Replacements in an antibody Fv directed at a PemK/MazF family toxin

A glutamate projects from a strand of the target, a bacterial PemK/MazF family toxin of a type II toxin-antitoxin system, toward the antibody's CDR-H2 loop. A proline-rich loop and a helical patch make up most of the remaining site.

Target sequence: MPITIHPKVGQILLCDFSRGFKEPEMVKPERPVIVLSPEMKGRPRLVTVVALSTTPPNPVMPYHLELPRACLPQLGRFQDRRSWVKGDMVYAVGFHRLELIRLGKRDPNTGKRLYFKDRLGRERMRDVYACVLQALNLGRLEPHL

Starting Fv: VH: QVQLQESGPGLVKPSETLSLTCTVSGFSDSPLYLHWVRQAPGKGLEWLGVITRSGATNYNTPFTSRLTISVDTSKNQFSLKLSSVTAADTAVYYCARLWPPYPEHWGQGTLVTVSS VL: EIVLTQSPDFQSVTPKEKVTITCRASQSVFSNLHWYQQKPDQSPKLLIKHASILESGIPSRFSGSGSGTDFTLTINSLEAEDAATYYCQQGLSYPLTFGQGTKLEIK

Predicted starting complex, target first:
Amino acid sequence: MPITIHPKVGQILLCDFSRGFKEPEMVKPERPVIVLSPEMKGRPRLVTVVALSTTPPNPVMPYHLELPRACLPQLGRFQDRRSWVKGDMVYAVGFHRLELIRLGKRDPNTGKRLYFKDRLGRERMRDVYACVLQALNLGRLEPHL
Amino acid sequence: QVQLQESGPGLVKPSETLSLTCTVSGFSDSPLYLHWVRQAPGKGLEWLGVITRSGATNYNTPFTSRLTISVDTSKNQFSLKLSSVTAADTAVYYCARLWPPYPEHWGQGTLVTVSS
Amino acid sequence: EIVLTQSPDFQSVTPKEKVTITCRASQSVFSNLHWYQQKPDQSPKLLIKHASILESGIPSRFSGSGSGTDFTLTINSLEAEDAATYYCQQGLSYPLTFGQGTKLEIK
Repeated sequence: MPITIHPKVGQILLCDFSRGFKEPEMVKPERPVIVLSPEMKGRPRLVTVVALSTTPPNPVMPYHLELPRACLPQLGRFQDRRSWVKGDMVYAVGFHRLELIRLGKRDPNTGKRLYFKDRLGRERMRDVYACVLQALNLGRLEPHL
Repeated sequence: QVQLQESGPGLVKPSETLSLTCTVSGFSDSPLYLHWVRQAPGKGLEWLGVITRSGATNYNTPFTSRLTISVDTSKNQFSLKLSSVTAADTAVYYCARLWPPYPEHWGQGTLVTVSS
Repeated sequence: EIVLTQSPDFQSVTPKEKVTITCRASQSVFSNLHWYQQKPDQSPKLLIKHASILESGIPSRFSGSGSGTDFTLTINSLEAEDAATYYCQQGLSYPLTFGQGTKLEIK
């Protein structure tokens, strides 16, 4: 079910790339993403995101960032795996492509599904932005993050 | 404090495999990119390759057939193996931690001599 | 691969003088150019990152400039302790590459 409220910077969501994207823009129909942009006046239902992968890059490049396991739920596609930020894979996507990640359990009091809603903290987001800047040849901005 | 320490035999015979270990301490949850750089006596710095905490690598092109960089995450230890060595592989070998694009911390280096 | 060419290879310098070392890249590295100092029997030490940003703890007599293909390291008033070999390094793409080095000696 697509999100209806603007996500927070550092939130991790599932993004549907199955329609309107093709190789080499995106090779998988669905990927987790990190929200890079806050809600901005005059920009309804649009979010700038960076793609994640649970497949290790081969070879690793300066714009690839390996995230600590603690940053992600150890469930489903993330189970027993590490995730990489693909700093060169930045997209502007609408809410209709974005869903919360399911935790695979329900609230015992309400019976409703539980979702992963944690956000990357300031230090991790600094690392995320730095790898995006590296991909844009703006690495000199890293000390200002 | 971040510390990197190279270790391994100082003498290796030609055609054998050079094997080094870098032990890393003082890092926690930070991204870890471990680079190997070498310096032949009286010569400049030569990048060999990089490995991440989970084992993703990138090797300098001349070394792709002879070089293996690996990690043991339980010990925070990184290893370098260079096969079929010759006298041209005599150098001080450094491990260095960086977040791209530049090294922040270097080990003290270890001299490896390739000689009969 | 991006080749970095330093100039000069060697320079003998009187204390208190201004020293300029150049680094030319075979293609644009934008601002992904870093400078290191290496004293005899020591590991390299980062001086300047991203062409012009002084690393914490480095004396202000060191400065860097340039972008694209042409870069300069400047030591405004050379001190005896600055006798070392200096390297530029690009961080734009792997393989990371270094200049061949510039050795400074004190007269």

All structures are computed, and each change in binding reflects a model's assessment of the interface, not a measurement. Binder residues carry H: or L: for the heavy or light chain and are numbered sequentially along each; target residues have no prefix. The parent sequence is the best design at the start of each step.

Step 1. H:W99S/L:K49Y replaces a CDR-H3 tryptophan resting on Leu65, Asp127 and Cys131, and a framework lysine that grazes Pro143. In this mutant, predicted target binding is greatly diminished. The model cannot place it reliably, so its contacts are unknown. Serine probably leaves bare the surface the indole covered, although the two replacements are not tested separately.

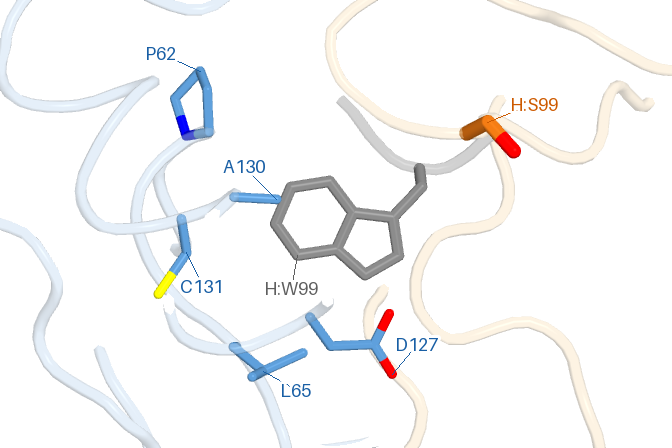
H:W99S laid onto the parent's pose near target Leu65, Asp127 and Cys131, with the old side chain gray, the new one orange and target residues blue. The close-ups each come from a single predicted structure, whose polar contacts are dashed; the discussion ignores those that don't recur across predictions.

Step 2. H:R53Y/H:S54K alters two CDR-H2 residues whose backbones hydrogen-bond to Glu66, the strand glutamate. H:Arg53 lies near the like-charged Arg82, while H:Ser54 also bonds to Glu66 through its hydroxyl and touches Arg82 and Trp84. When the pair is modeled, the complex is severely destabilized, and no dependable geometry emerges. Losing the hydroxyl and placing a long cation beside Arg82 may both contribute.

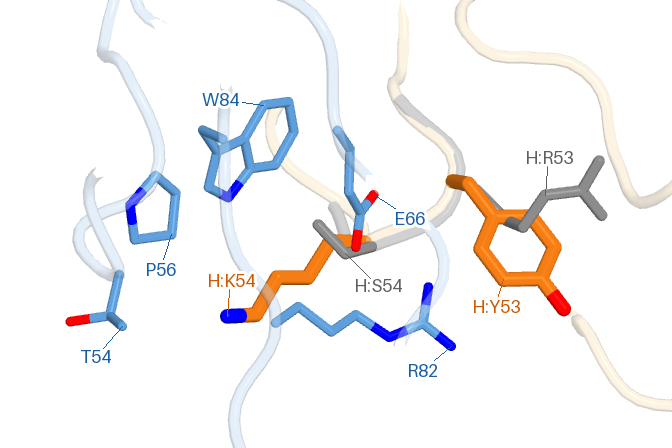
H:R53Y/H:S54K with target Glu66, Arg82 and Trp84.

Step 3. H:R53K/H:N58V keeps a positive charge near Arg82 and replaces the CDR-H2 asparagine that lies against Pro59 and bonds to the Val60 backbone. The resulting complex is predicted to be looser than with the parent sequence. Its arrangement is uncertain, but a valine side chain cannot make that hydrogen bond, which may account for part of the loss.

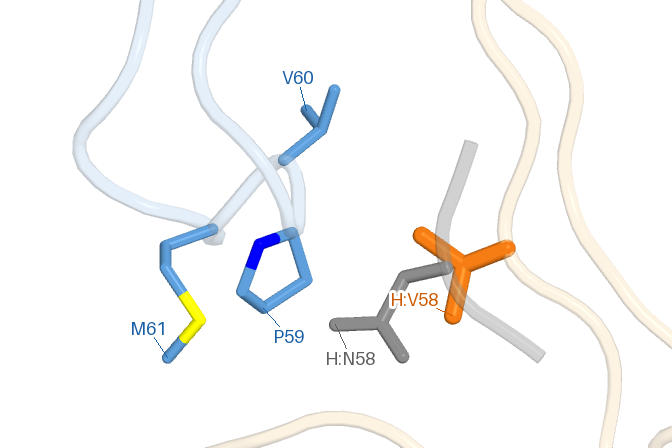
H:N58V beside target Pro59, Val60 and Met61.

Step 4. H:T52Y enlarges another CDR-H2 residue that hydrogen-bonds to Glu66. Basically, this pushes computed binding far downward, and the starting Fv remains the parent. The model offers no trustworthy structure. Tyrosine retains a hydroxyl, but its ring probably carries that group too far out and crowds the site.

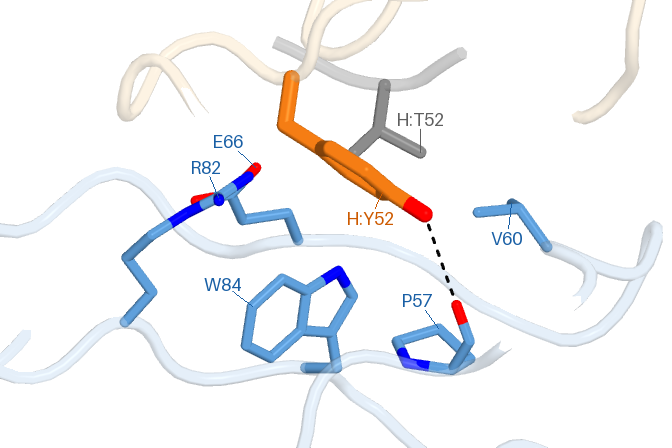
H:T52Y among target Val60, Glu66 and Trp84.

Step 5. H:Y102R/L:S31D puts charges in place of a CDR-H3 tyrosine bonded to Glu142 and a CDR-L1 serine touching Arg140. Versus the parent sequence, predicted binding is about equivalent, and the pair is not kept. H:Arg102 forms a salt bridge with Asp127, and L:Asp31 forms one with Arg140. Other contacts shift: H:Trp99 trades Leu65 for Glu142, and H:Tyr33 loses its bond to the Glu66 backbone. These shifts, or the cost of stripping water from charges, may offset the bridges.

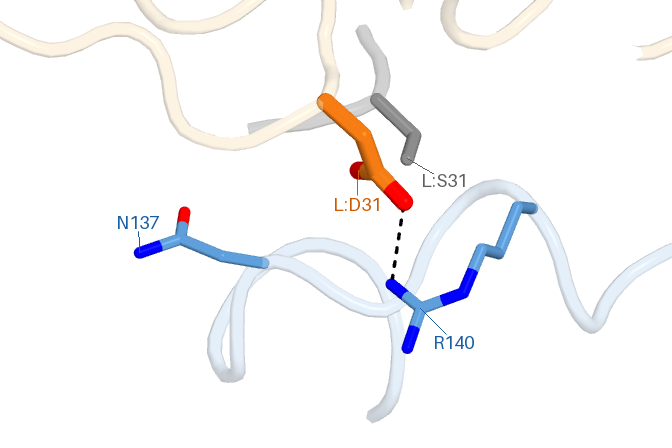
L:S31D near target Asn137 and Arg140.

Step 6. L:Y94F removes the hydroxyl from a CDR-L3 ring lying against Val60, Met61 and Pro62. The variant's engagement with the target is predicted to intensify, and it becomes the parent sequence. Phenylalanine touches the same loop residues, so the contacts do not explain the gain. A less polar ring may suit this nonpolar patch in the present background.

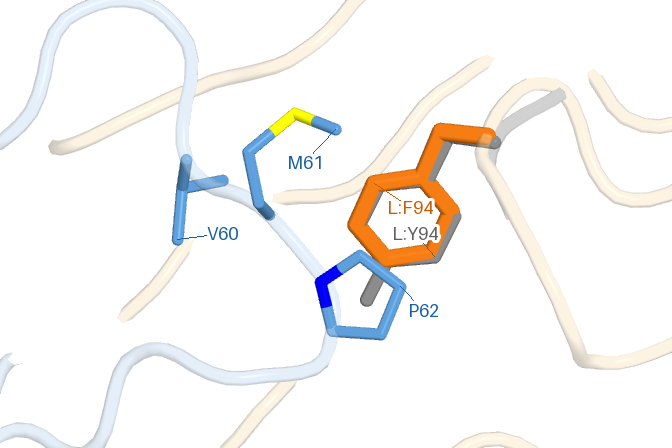
L:Y94F against target Val60, Met61 and Pro62.

Step 7. H:R53Q/L:F30V neutralizes the arginine, which now touches Arg82, and shrinks a CDR-L1 phenylalanine resting on Asn137. The mutant's computed binding is sharply diminished, with no reliable placement on the target. Any relief of charge repulsion seems to be outweighed, perhaps by lost packing at one or both positions.

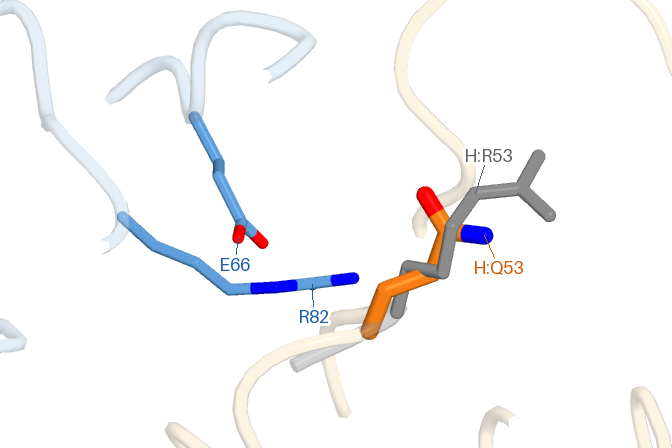
H:R53Q with target Glu66 and Arg82.

Step 8. L:H50K replaces a CDR-L2 histidine that sits against Gly139 and Arg140 and bonds to the Gly139 backbone. Modeling this replacement gives a strongly destabilized complex whose contacts cannot be read with confidence. A flexible cation probably mimics the compact imidazole poorly, and Arg140 may repel it.

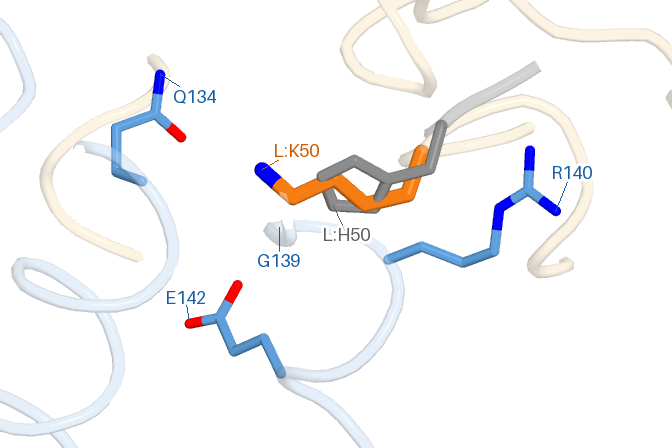
L:H50K near target Gly139, Arg140 and Glu142.

Step 9. H:Y33H/H:E104A changes a CDR-H1 tyrosine that touches Leu65 and bonds to the His64 and Leu65 backbone, along with a CDR-H3 glutamate that has no persistent target contact. The complex bearing both is expected to be tighter than with the parent sequence, and both are carried forward. H:His33 keeps only the His64 bond, while H:Thr52 gains contact with Val60 and H:Pro101 leaves Pro62. The smaller ring may let CDR-H2 settle closer, or removing the charge may help indirectly; the credit cannot be assigned.

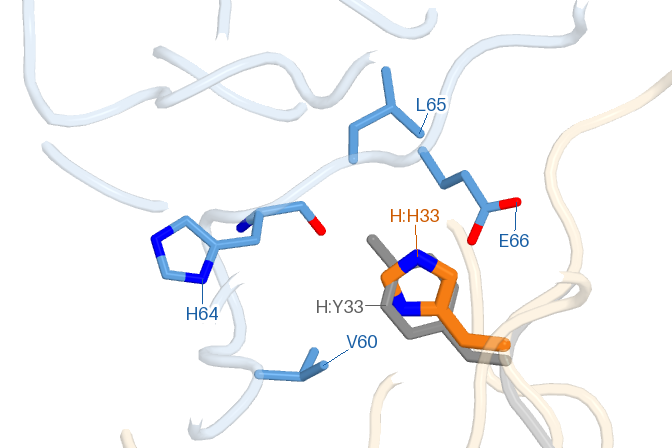
H:Y33H beside target Val60, His64 and Leu65.

Step 10. H:T52F replaces the threonine that now both touches Val60 and bonds to Glu66. In short, it drives predicted binding steeply downward. No convincing complex results. Tyrosine and phenylalanine both fare badly here, which suggests that this position needs a short hydrogen-bond donor and has little room for a ring.

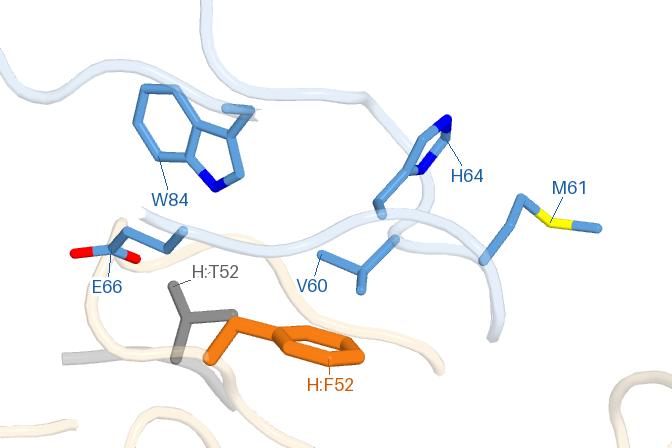
H:T52F laid onto the parent's pose near target Val60, Glu66 and Trp84.

Step 11. L:H50L revisits the histidine, which in this parent bonds to the Gly139 and Arg140 backbone and touches both residues and Pro143. Against the parent sequence, modeled binding is much weaker. Leucine still meets Gly139 and Arg140 but loses the hydrogen bonds and Pro143, and L:Ile53 slips off Arg140. Taken with the lysine result, this suggests that the site needs the imidazole's shape and polar atoms together.

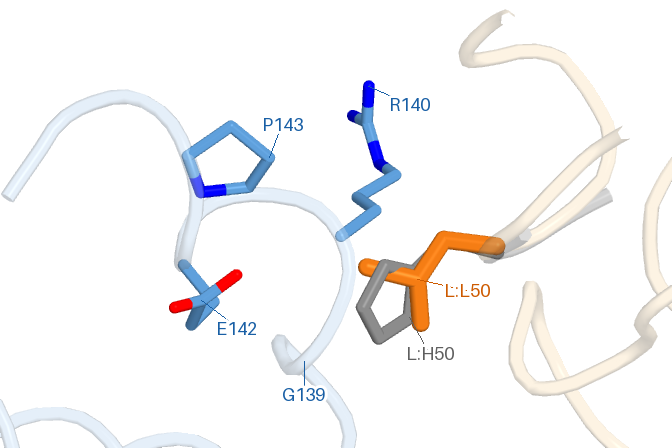
L:H50L with target Gly139, Arg140 and Pro143.

Step 12. H:W99F/L:S31W shrinks the ring covering Leu65 and Cys131 and enlarges the serine next to Arg140. This variant's engagement with the target fades in the prediction. H:Phe99 holds no lasting contact, L:Trp31 touches only the Arg140 that serine already reached, and L:Ile53 again loses that arginine. Phenylalanine may be too short to span the indole's patch, although the added light-chain bulk could also cost something.

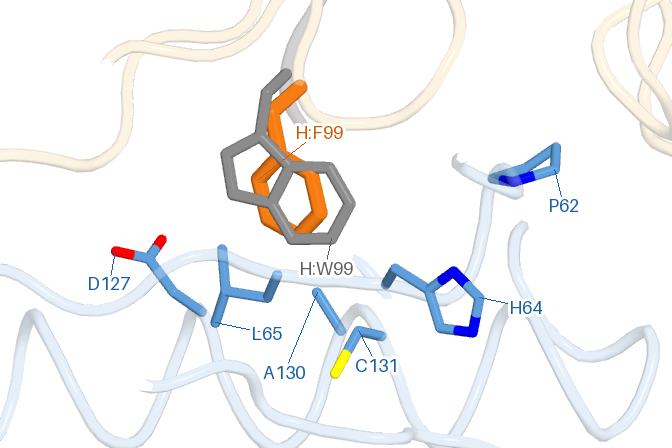
H:W99F among target Leu65, Asp127 and Cys131.

Step 13. H:H33Y/L:I53E restores tyrosine where histidine bonds to the His64 backbone, and puts an acid in place of a CDR-L2 isoleucine lying on Arg140 and Pro143. For this mutant, expected binding is heavily diminished, and the model settles on no clear arrangement. Earlier parents accommodate H:Tyr33, so suspicion falls on a carboxylate against Pro143 and near Glu142, but the reversion may contribute.

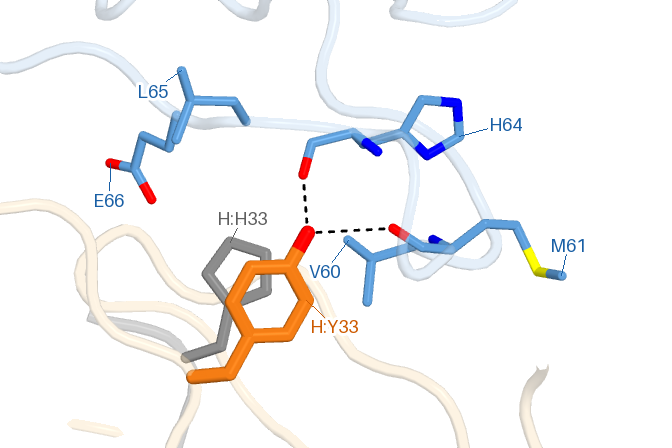
H:H33Y near target His64, Leu65 and Glu66.

Step 14. L:G91M/L:F94Y adds a side chain to a CDR-L3 glycine whose backbone bonds to Gln134, and returns the hydroxyl to the ring on Val60, Met61 and Pro62. When the pair is modeled, the complex is stabilized, and this becomes the parent sequence. Both positions keep their contacts, and the gains appear at Glu142, which forms a salt bridge with L:Lys49 and both touches and hydrogen-bonds to L:His50. Since tyrosine trails phenylalanine in step 6, methionine plausibly helps by repositioning nearby CDR-L2, though it is never tested alone.

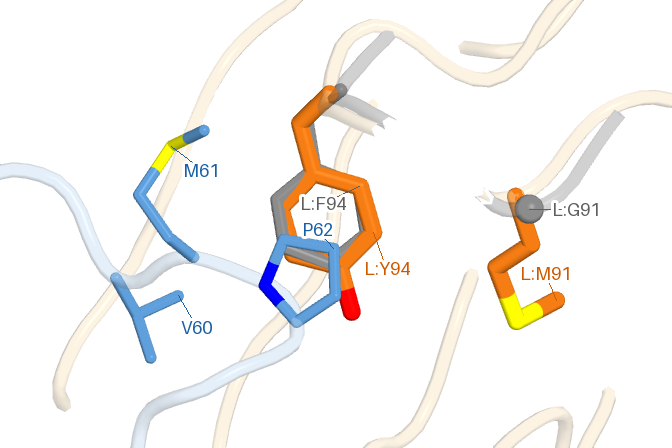
L:G91M/L:F94Y with target Val60, Met61 and Pro62.

Step 15. H:L32I/H:Y102L alters a CDR-H1 leucine with no regular target contact and the CDR-H3 tyrosine, which now bonds to Arg124 and Asp127 and leans on the latter. The complex is predicted to be looser than with the parent sequence, so the pair is dropped. Neither new residue keeps hold of the target, and the bonds from H:His33 to His64 and from L:His50 to Glu142 disappear. Loss of the tyrosine hydroxyl is a likely cause, though the isoleucine may also disturb neighboring H:His33.

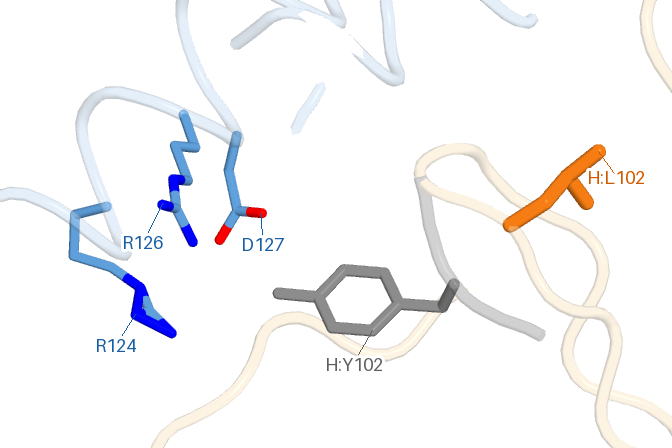
H:Y102L near target Arg124, Arg126 and Asp127.

The best design overall comes from step 14, with predicted binding far stronger than that of the starting Fv. It carries H:Y33H/H:E104A/L:G91M, with L:Tyr94 back as it began.

Final Fv: VH: QVQLQESGPGLVKPSETLSLTCTVSGFSDSPLHLHWVRQAPGKGLEWLGVITRSGATNYNTPFTSRLTISVDTSKNQFSLKLSSVTAADTAVYYCARLWPPYPAHWGQGTLVTVSS VL: EIVLTQSPDFQSVTPKEKVTITCRASQSVFSNLHWYQQKPDQSPKLLIKHASILESGIPSRFSGSGSGTDFTLTINSLEAEDAATYYCQQMLSYPLTFGQGTKLEIK

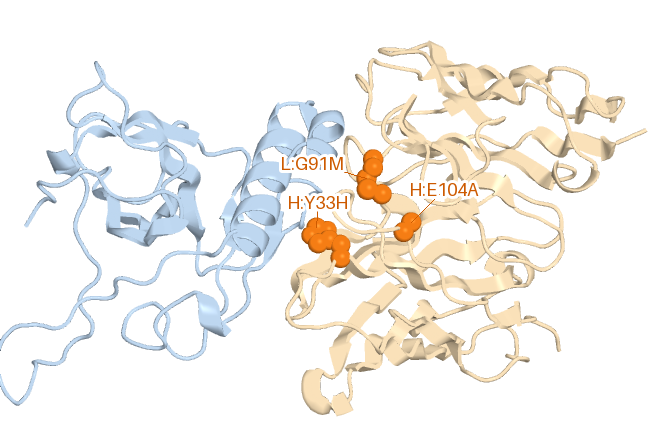
The final complex, with the target pale blue, the binder pale orange and the side chains of H:Y33H/H:E104A/L:G91M as orange spheres.

Against this target, the predictions favor small hydroxyl residues, H:Thr52 and H:Ser54, around Glu66, with H:His33 and H:Asn58 bonding to nearby target backbone. They favor an aromatic ring at L:94 on the Val60 to Pro62 loop and a full indole at H:99 across Leu65 and Cys131. On the helical surface, they prefer rings that can hydrogen-bond: H:Tyr102 at Arg124 and Asp127, and L:His50 at Gly139 and Glu142. L:Lys49 adds a complementary charge, and L:Phe30 and L:Ile53 add nonpolar packing. L:Met91 and H:Ala104 accompany predicted gains and may act indirectly.

The clearest things to avoid are aromatic bulk at H:52 and lysine or leucine at L:50. Paired replacements also argue, less directly, against shrinking H:Trp99, putting lysine at H:54 or placing an acid at L:53. New salt bridges do not guarantee better predicted binding, so each needs weighing against the contacts it displaces.